User: The target is UPF0738 protein YjbL from Bacillus subtilis.

Target sequence: MQNRIEILNATLSDDQLRLACQTEGNEAERKPSGQMLVDSDHFAFVYILELADSFEYVIIKEHVWPELKQAHAQKIPVVLEAGDQTIELAGLHEELEYLLENIKDNANYGEEMEEKVKRVFL

Starting minibinder: MSIRERRLKRFREHLKFAPPSDAHIFALFFAQNGYITKEGAAAVSSDEEKLMAALRRALDEVLAQ

Computed backbone of the complex, before any changes:
Amino acid sequence: MQNRIEILNATLSDDQLRLACQTEGNEAERKPSGQMLVDSDHFAFVYILELADSFEYVIIKEHVWPELKQAHAQKIPVVLEAGDQTIELAGLHEELEYLLENIKDNANYGEEMEEKVKRVFL
Amino acid sequence: MSIRERRLKRFREHLKFAPPSDAHIFALFFAQNGYITKEGAAAVSSDEEKLMAALRRALDEVLAQ
């Protein structure tokens, strides 16, 4: 993956979990895909953003997971702050719910990934 | 249609247009879902273009079942 958005930190409020990233100076319109994957080699959830003719990957690593767990428990919208754009990561909680259940008893994610997810989310 | 099947169909649409540099995350997706082993995916090809093409064919086969 080359078009990566690394999440630096997360700020939880009653209304939003705001994900902060370093701005790359890209003005392209970003649309949420509603799809999230797991990078079990780097212990991250990877939310897909759609551009006009390419993709970007929002990388949500372990340091964000405590806040993500809190937002997920109450289904608080998760939003990305990317330069001047604020993008709600639509469908993230549905995808996360599926992924947490899918990882729970599934050795195919690798023992370390399963253990890390269980420690925080389960 | 199940949530699993819906996710696979969305994934197929994404995979159609993903560049070869994205092959790694898609190979992990396949391994995580039991369609291939992680070792098997690595053995198929280190060439990202060939790996991506193989993943596209495999996904089409899974969805055709």
């Amino acid at each position: 993956m080359q078009n990566r958005i690394e999440i630096l930190n997360a700020t939880l409020s009653d209304d939003q979990l705001r994900l902060a990233c370093q701005t790359e100076g890209n003005e392209a319109e970003r649309k949420p895909s509603g799809q999230m994957l797991v990078d079990s080699d780097h212990f991250a959830f990877v939310y897909i953003l759609e551009l006009a003719d390419s993709f970007e990957y929002v990388i949500i690593k372990e340091h964000v997971w405590p806040e993500l767990k809190q937002a997920h428990a109450q289904k608080i919208p998760v939003v990305l702050e990317a330069g001047d754009q604020t993008i709600e990561l639509a469908g993230l909680h549905e995808e996360l719910e599926y992924l947490l259940e899918n990882i729970k008893d599934n050795a195919n994610y690798g023992e370390e990934m399963e253990e890390k997810v269980k420690r925080v989310f389960l | 249609m199940s949530i699993r099947e819906r996710r696979l169909k969305r994934f197929r649409e994404h995979l159609k247009f993903a560049p070869p540099s994205d092959a790694h995350i898609f190979a992990l997706f396949f391994a995580q879902n039991g369609y291939i082993t992680k070792e098997g995916a690595a053995a198929v090809s280190s060439d990202e273009e060939k790996l991506m093409a193989a993943l596209r064919r495999a996904l089409d086969e899974v969805l055709a079942q």

Every structure and binding outcome discussed here is computed rather than measured.

What happens with R7N, F11N and S21H in the binder?

Expert: Predicted binding is much weaker, so the start remains the working design. There, binder R7 forms a salt bridge with target E95, lies against Y98 and hydrogen-bonds to the M36 backbone. Binder S21 pairs backbones with target M1, while binder F11 only grazes target Q35. Losing arginine's reach and charge is a plausible cause, but the variant cannot be placed reliably on the target.

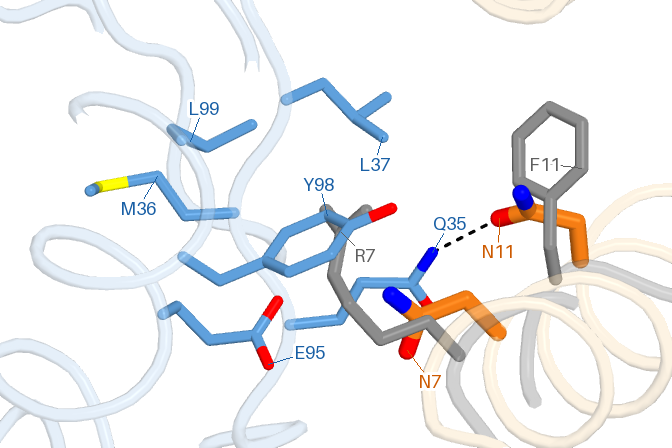
R7N and F11N near target Q35, M36, E95 and Y98, with old side chains gray, new ones orange and target residues blue. In every panel, a dashed line is a polar contact in that particular model; the text counts only contacts that most of the models share.

User: What about R7Y with R10N?

Expert: These are predicted to impair binding severely and are dropped. No dependable bound structure emerges. Tyrosine cannot replace the salt bridge to target E95, and asparagine may be too short to reach the target G34 backbone as binder R10 does. Suspicion again falls on binder R7, though it is not changed alone.

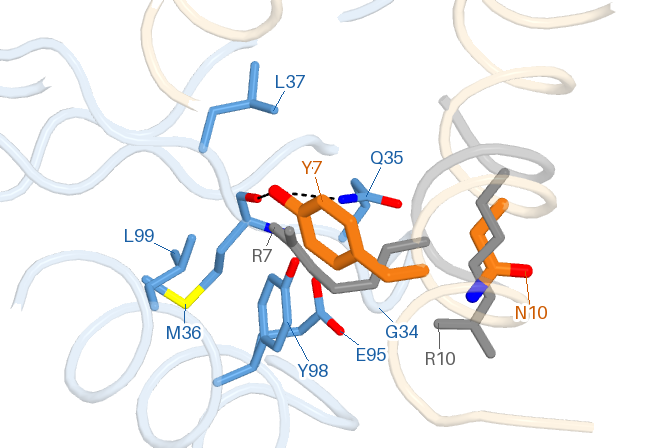
R7Y and R10N near target G34, M36, E95 and Y98.

User: And R4K, F26Y and A31V?

Expert: Predicted binding is much stronger, and this becomes the working design. Where binder F26 only brushes target L37 and Y57, Y26 rests against Y57 and hydrogen-bonds to it. Binder positions 4 and 31 stay marginal, so the added hydroxyl is a tempting explanation. However, it is not tested alone, and hydrogen bonds also appear elsewhere, including one from binder H14 to target E50.

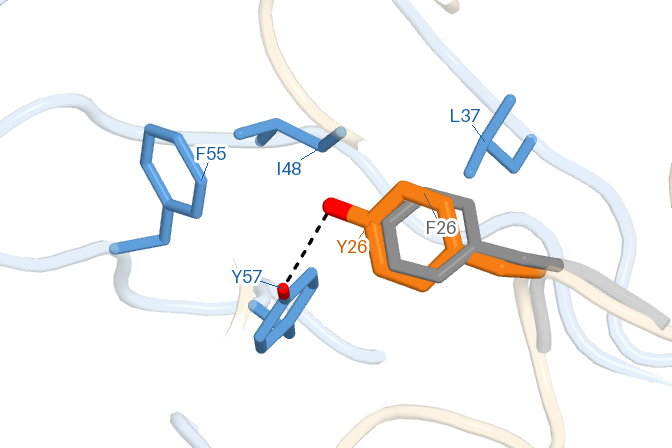
F26Y beside target L37, I48, F55 and Y57.

User: How do F11V, H14Y and F17K fare?

Expert: They are predicted to improve binding slightly, and all carry forward. In the binder's first helix, Y14 covers target Q35, I48 and F55 and bonds to E50, much as histidine does. Binder K17 preserves contact with target F55, probably through its hydrocarbon stem, while the smaller V11 gives up target L37. These contacts do not clearly explain the gain.

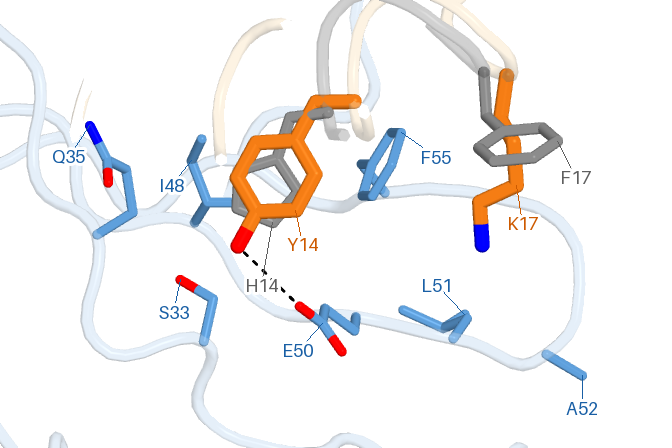
H14Y and F17K near target Q35, I48, E50 and F55.

User: What do Y14F, I25L and A54L do?

Expert: Predicted binding is stronger, making this the working design. Binder F14 loses the hydrogen bond to target E50 but keeps the ring's packing and adds target S33, so that bond appears dispensable. In the second helix, binder L25 trades target D39 for M1, V46 and Y57, surroundings that should better suit a hydrophobic side chain. Binder L54 makes no lasting target contact.

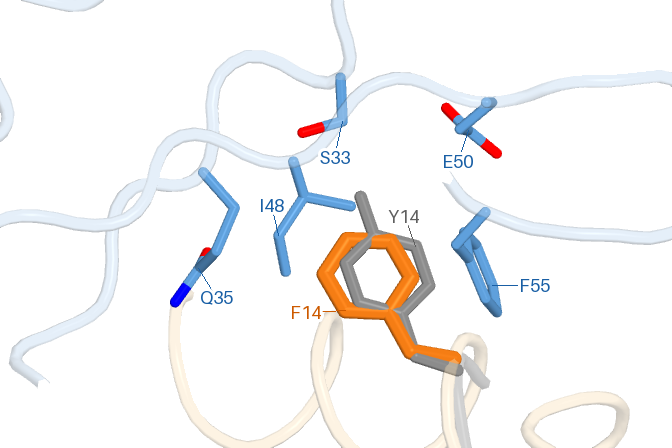
Y14F among target S33, Q35, I48, E50 and F55.

User: Suppose the changes are S21F, Y26V and L28R.

Expert: Predicted binding is far weaker, and the working design stands. Binder Y26 spans target L37, I48 and Y57, which valine is probably too small to do. The other changes alter binder residues beside target M1 and the acidic D39 and D41. Without a trustworthy model of the complex, the blame stays uncertain.

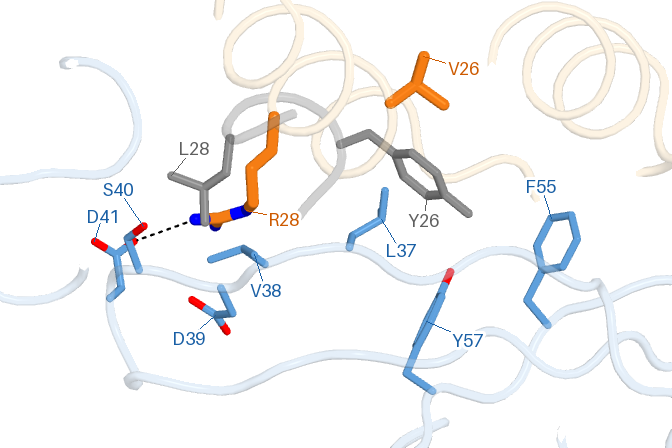
L28R and Y26V near target L37, D39, D41 and Y57.

User: What about K17A, Y26T and V31T?

Expert: This set is predicted to impair binding greatly and is discarded, with no convincing bound arrangement. Alanine lacks the reach of binder K17, which touches target F55 and bonds to the L51 and A52 backbone. Binder V31 has little contact to lose. As in the previous variant, a small branched residue replaces the ring at binder position 26, suggesting that the ring matters.

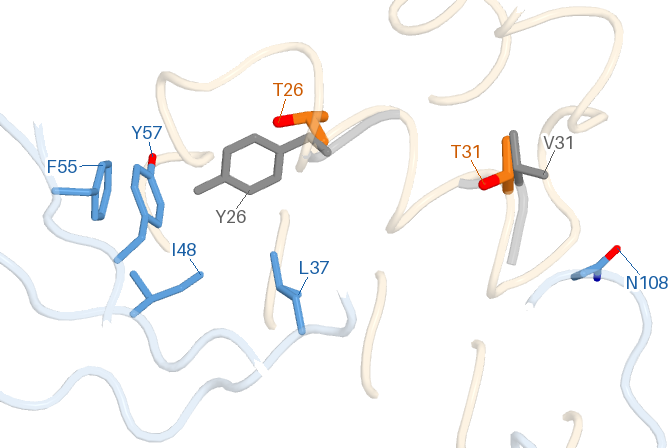
Y26T and V31T with target L37, I48, Y57 and N108.

User: How about K4I, F14N and K17L?

Expert: Predicted binding is about the same, so the working design stays. Binder N14 covers less surface than phenylalanine but hydrogen-bonds to target Q35. Binder L17 loses lysine's hydrogen bonds yet lies along target D53, S54 and F55, and binder I4 remains peripheral. A new salt bridge from binder R10 to target E50 may help offset the losses.

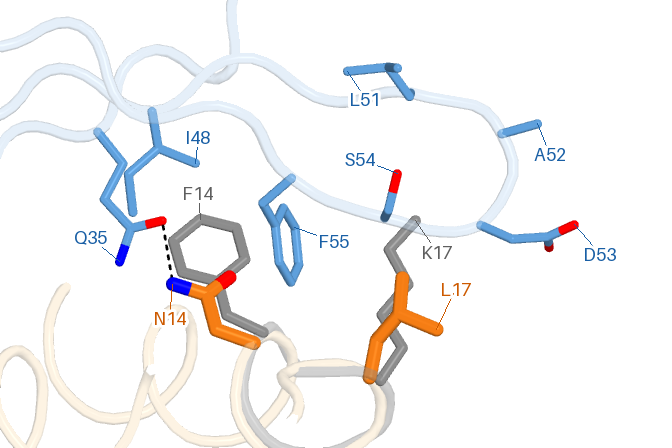
F14N and K17L near target Q35, D53, S54 and F55.

User: And F14R, A18I and M52L?

Expert: They leave predicted binding essentially unchanged and are not adopted. Binder R14 lies against target I48 and F55 and bonds to Q35, its long stem apparently standing in for the ring. In the binder's loop, I18 touches target F55 just as alanine does, while binder position 52 stays clear of the interface.

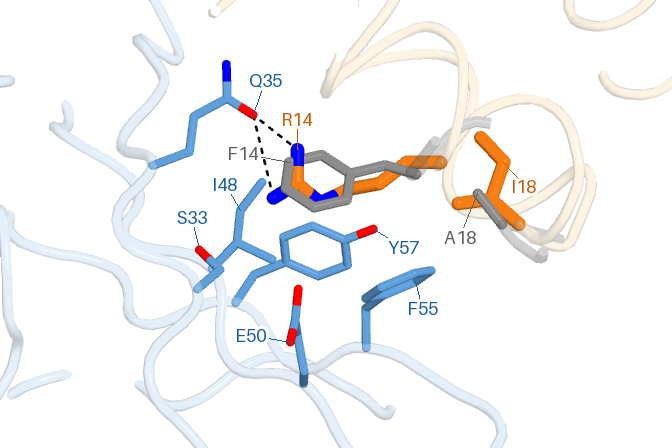
F14R and A18I beside target Q35, I48 and F55.

User: What is the effect of I3R, L28K and G40E?

Expert: Predicted binding is much weaker, so none is retained. In the working design, binder I3 rests on target Y98, binder L28 lies against target D39 and D41, and binder G40 has no regular partner. A charged residue may suit the Y98 contact less well than isoleucine, whereas lysine ought to be compatible with two aspartates. The variant's placement is too uncertain to settle the cause.

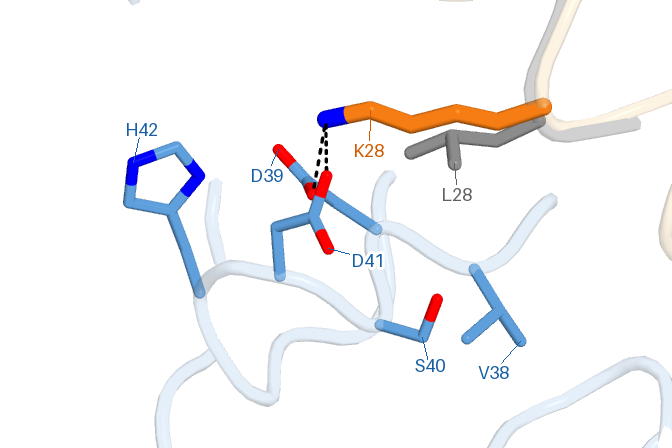
L28K near target D39, S40 and D41.

User: What comes of S21K and G34Q?

Expert: Predicted binding holds level, and neither is kept. Binder K21 exchanges the backbone pairing with target M1 for a hydrogen bond to Q2, and binder Q34 settles against target N108. Serine therefore seems unnecessary at binder position 21, although rings there remain suspect.

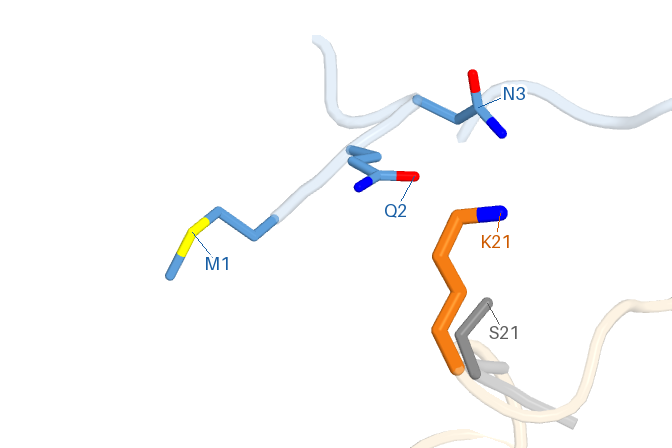
S21K beside target M1, Q2 and N3.

User: What about G40Q and L59A?

Expert: Predicted binding is slightly stronger, and both enter the working design. These positions, in the binder's third and fourth helices, have no persistent target contact before or after, so contacts do not explain the result. Replacing a flexible glycine might steady its helix.

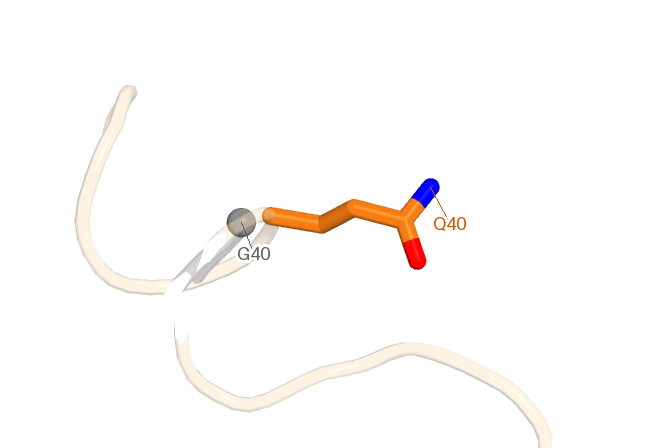
G40Q, with no target residue close enough to be drawn.

User: How do R10H, F14S and L28D compare?

Expert: They are predicted to impair binding slightly and are set aside. Binder H10 loses the bond to the target G34 backbone, and binder S14 retains only target F55 from the ring's contacts. Binder D28 bonds to the target S40 backbone but puts negative charge beside D39 and D41. Both repulsion and lost contacts could contribute.

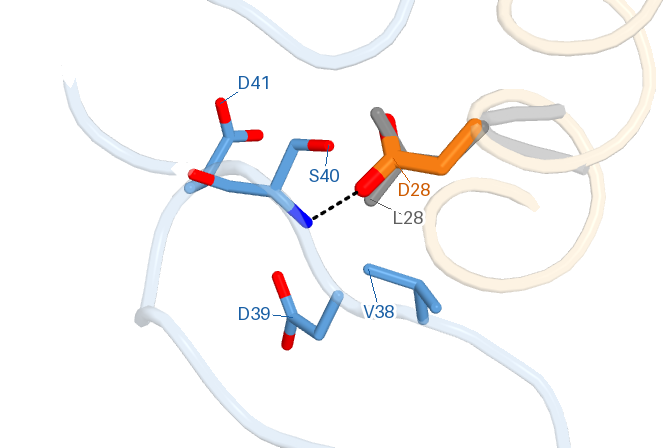
L28D beside target D39, S40 and D41.

User: And R12Q, A18I and L28K?

Expert: Predicted binding hardly moves, and the working design stays. Binder K28 keeps leucine's contact with target D39 and D41 and adds salt bridges to both, perhaps worth little where water competes for the charges. Binder I18 again touches target F55, and binder position 12 remains off the interface. Since L28K is tolerated here, the earlier large loss more likely involves I3R or G40E.

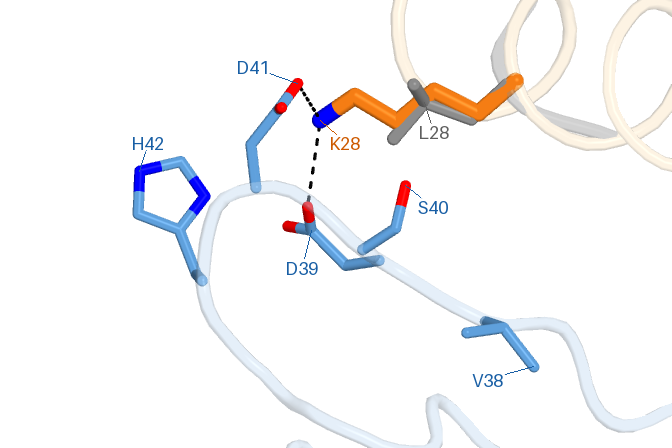
L28K beside target D39, S40, D41 and H42.

User: What happens with K4R, H24K and Y26F?

Expert: Predicted binding is much the same, and they are not carried forward. Binder F26 loses the hydrogen bond to target Y57 but still covers L37, I48 and Y57, while binder positions 4 and 24 make little or no contact. The ring thus seems to matter more than its hydroxyl, which cautions against crediting that bond with the earlier large gain.

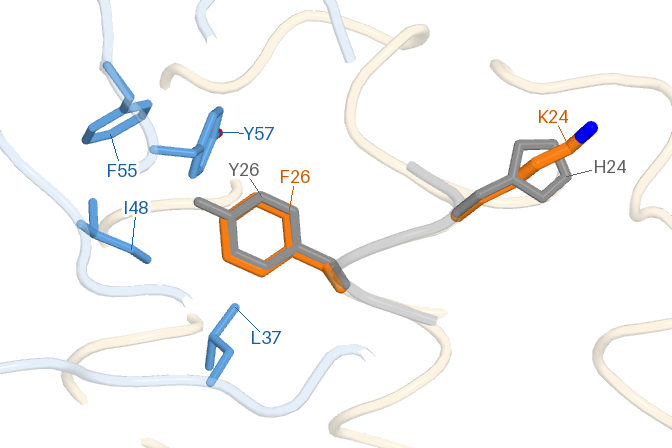
Y26F and H24K, with target L37, I48, F55 and Y57.

User: Which design ranks best overall, and what does this target want from a binder?

Expert: The best is the working design with G40Q and L59A, whose predicted binding is much stronger than the start's. It also carries R4K, F11V, H14F, F17K, I25L, F26Y, A31V and A54L.

Final sequence: MSIKERRLKRVREFLKKAPPSDAHLYALFFVQNGYITKEQAAAVSSDEEKLMALLRRAADEVLAQ

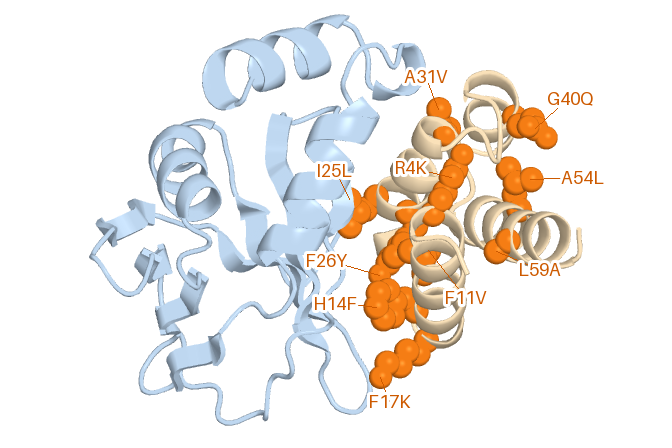
The final complex, with the target pale blue, the binder pale orange and side chains that differ from the start as orange spheres.

The predictions favor an interface carried by the binder's first two helices. On the second, they favor an aromatic ring at position 26, with hydrophobic L25 and F29, over target strand residues L37, V46, I48 and Y57. Binder D22 hydrogen-bonds to target Y57, and binder Q32 to target V38 and S40, though neither they nor F29 are varied.

On the first helix, they favor keeping binder R7 against target E95 and Y98, with hydrophobic I3 alongside. Binder positions 14 and 17 cover target F55 and are more forgiving: phenylalanine, arginine or asparagine can serve at 14, and lysine or leucine at 17. Beside target D39 and D41, binder position 28 accepts leucine or lysine.

The predictions argue against replacing binder R7 or shrinking the ring at 26, and more tentatively against a charge at 3 or an acid at 28. Each of these is inferred from variants with several changes at once.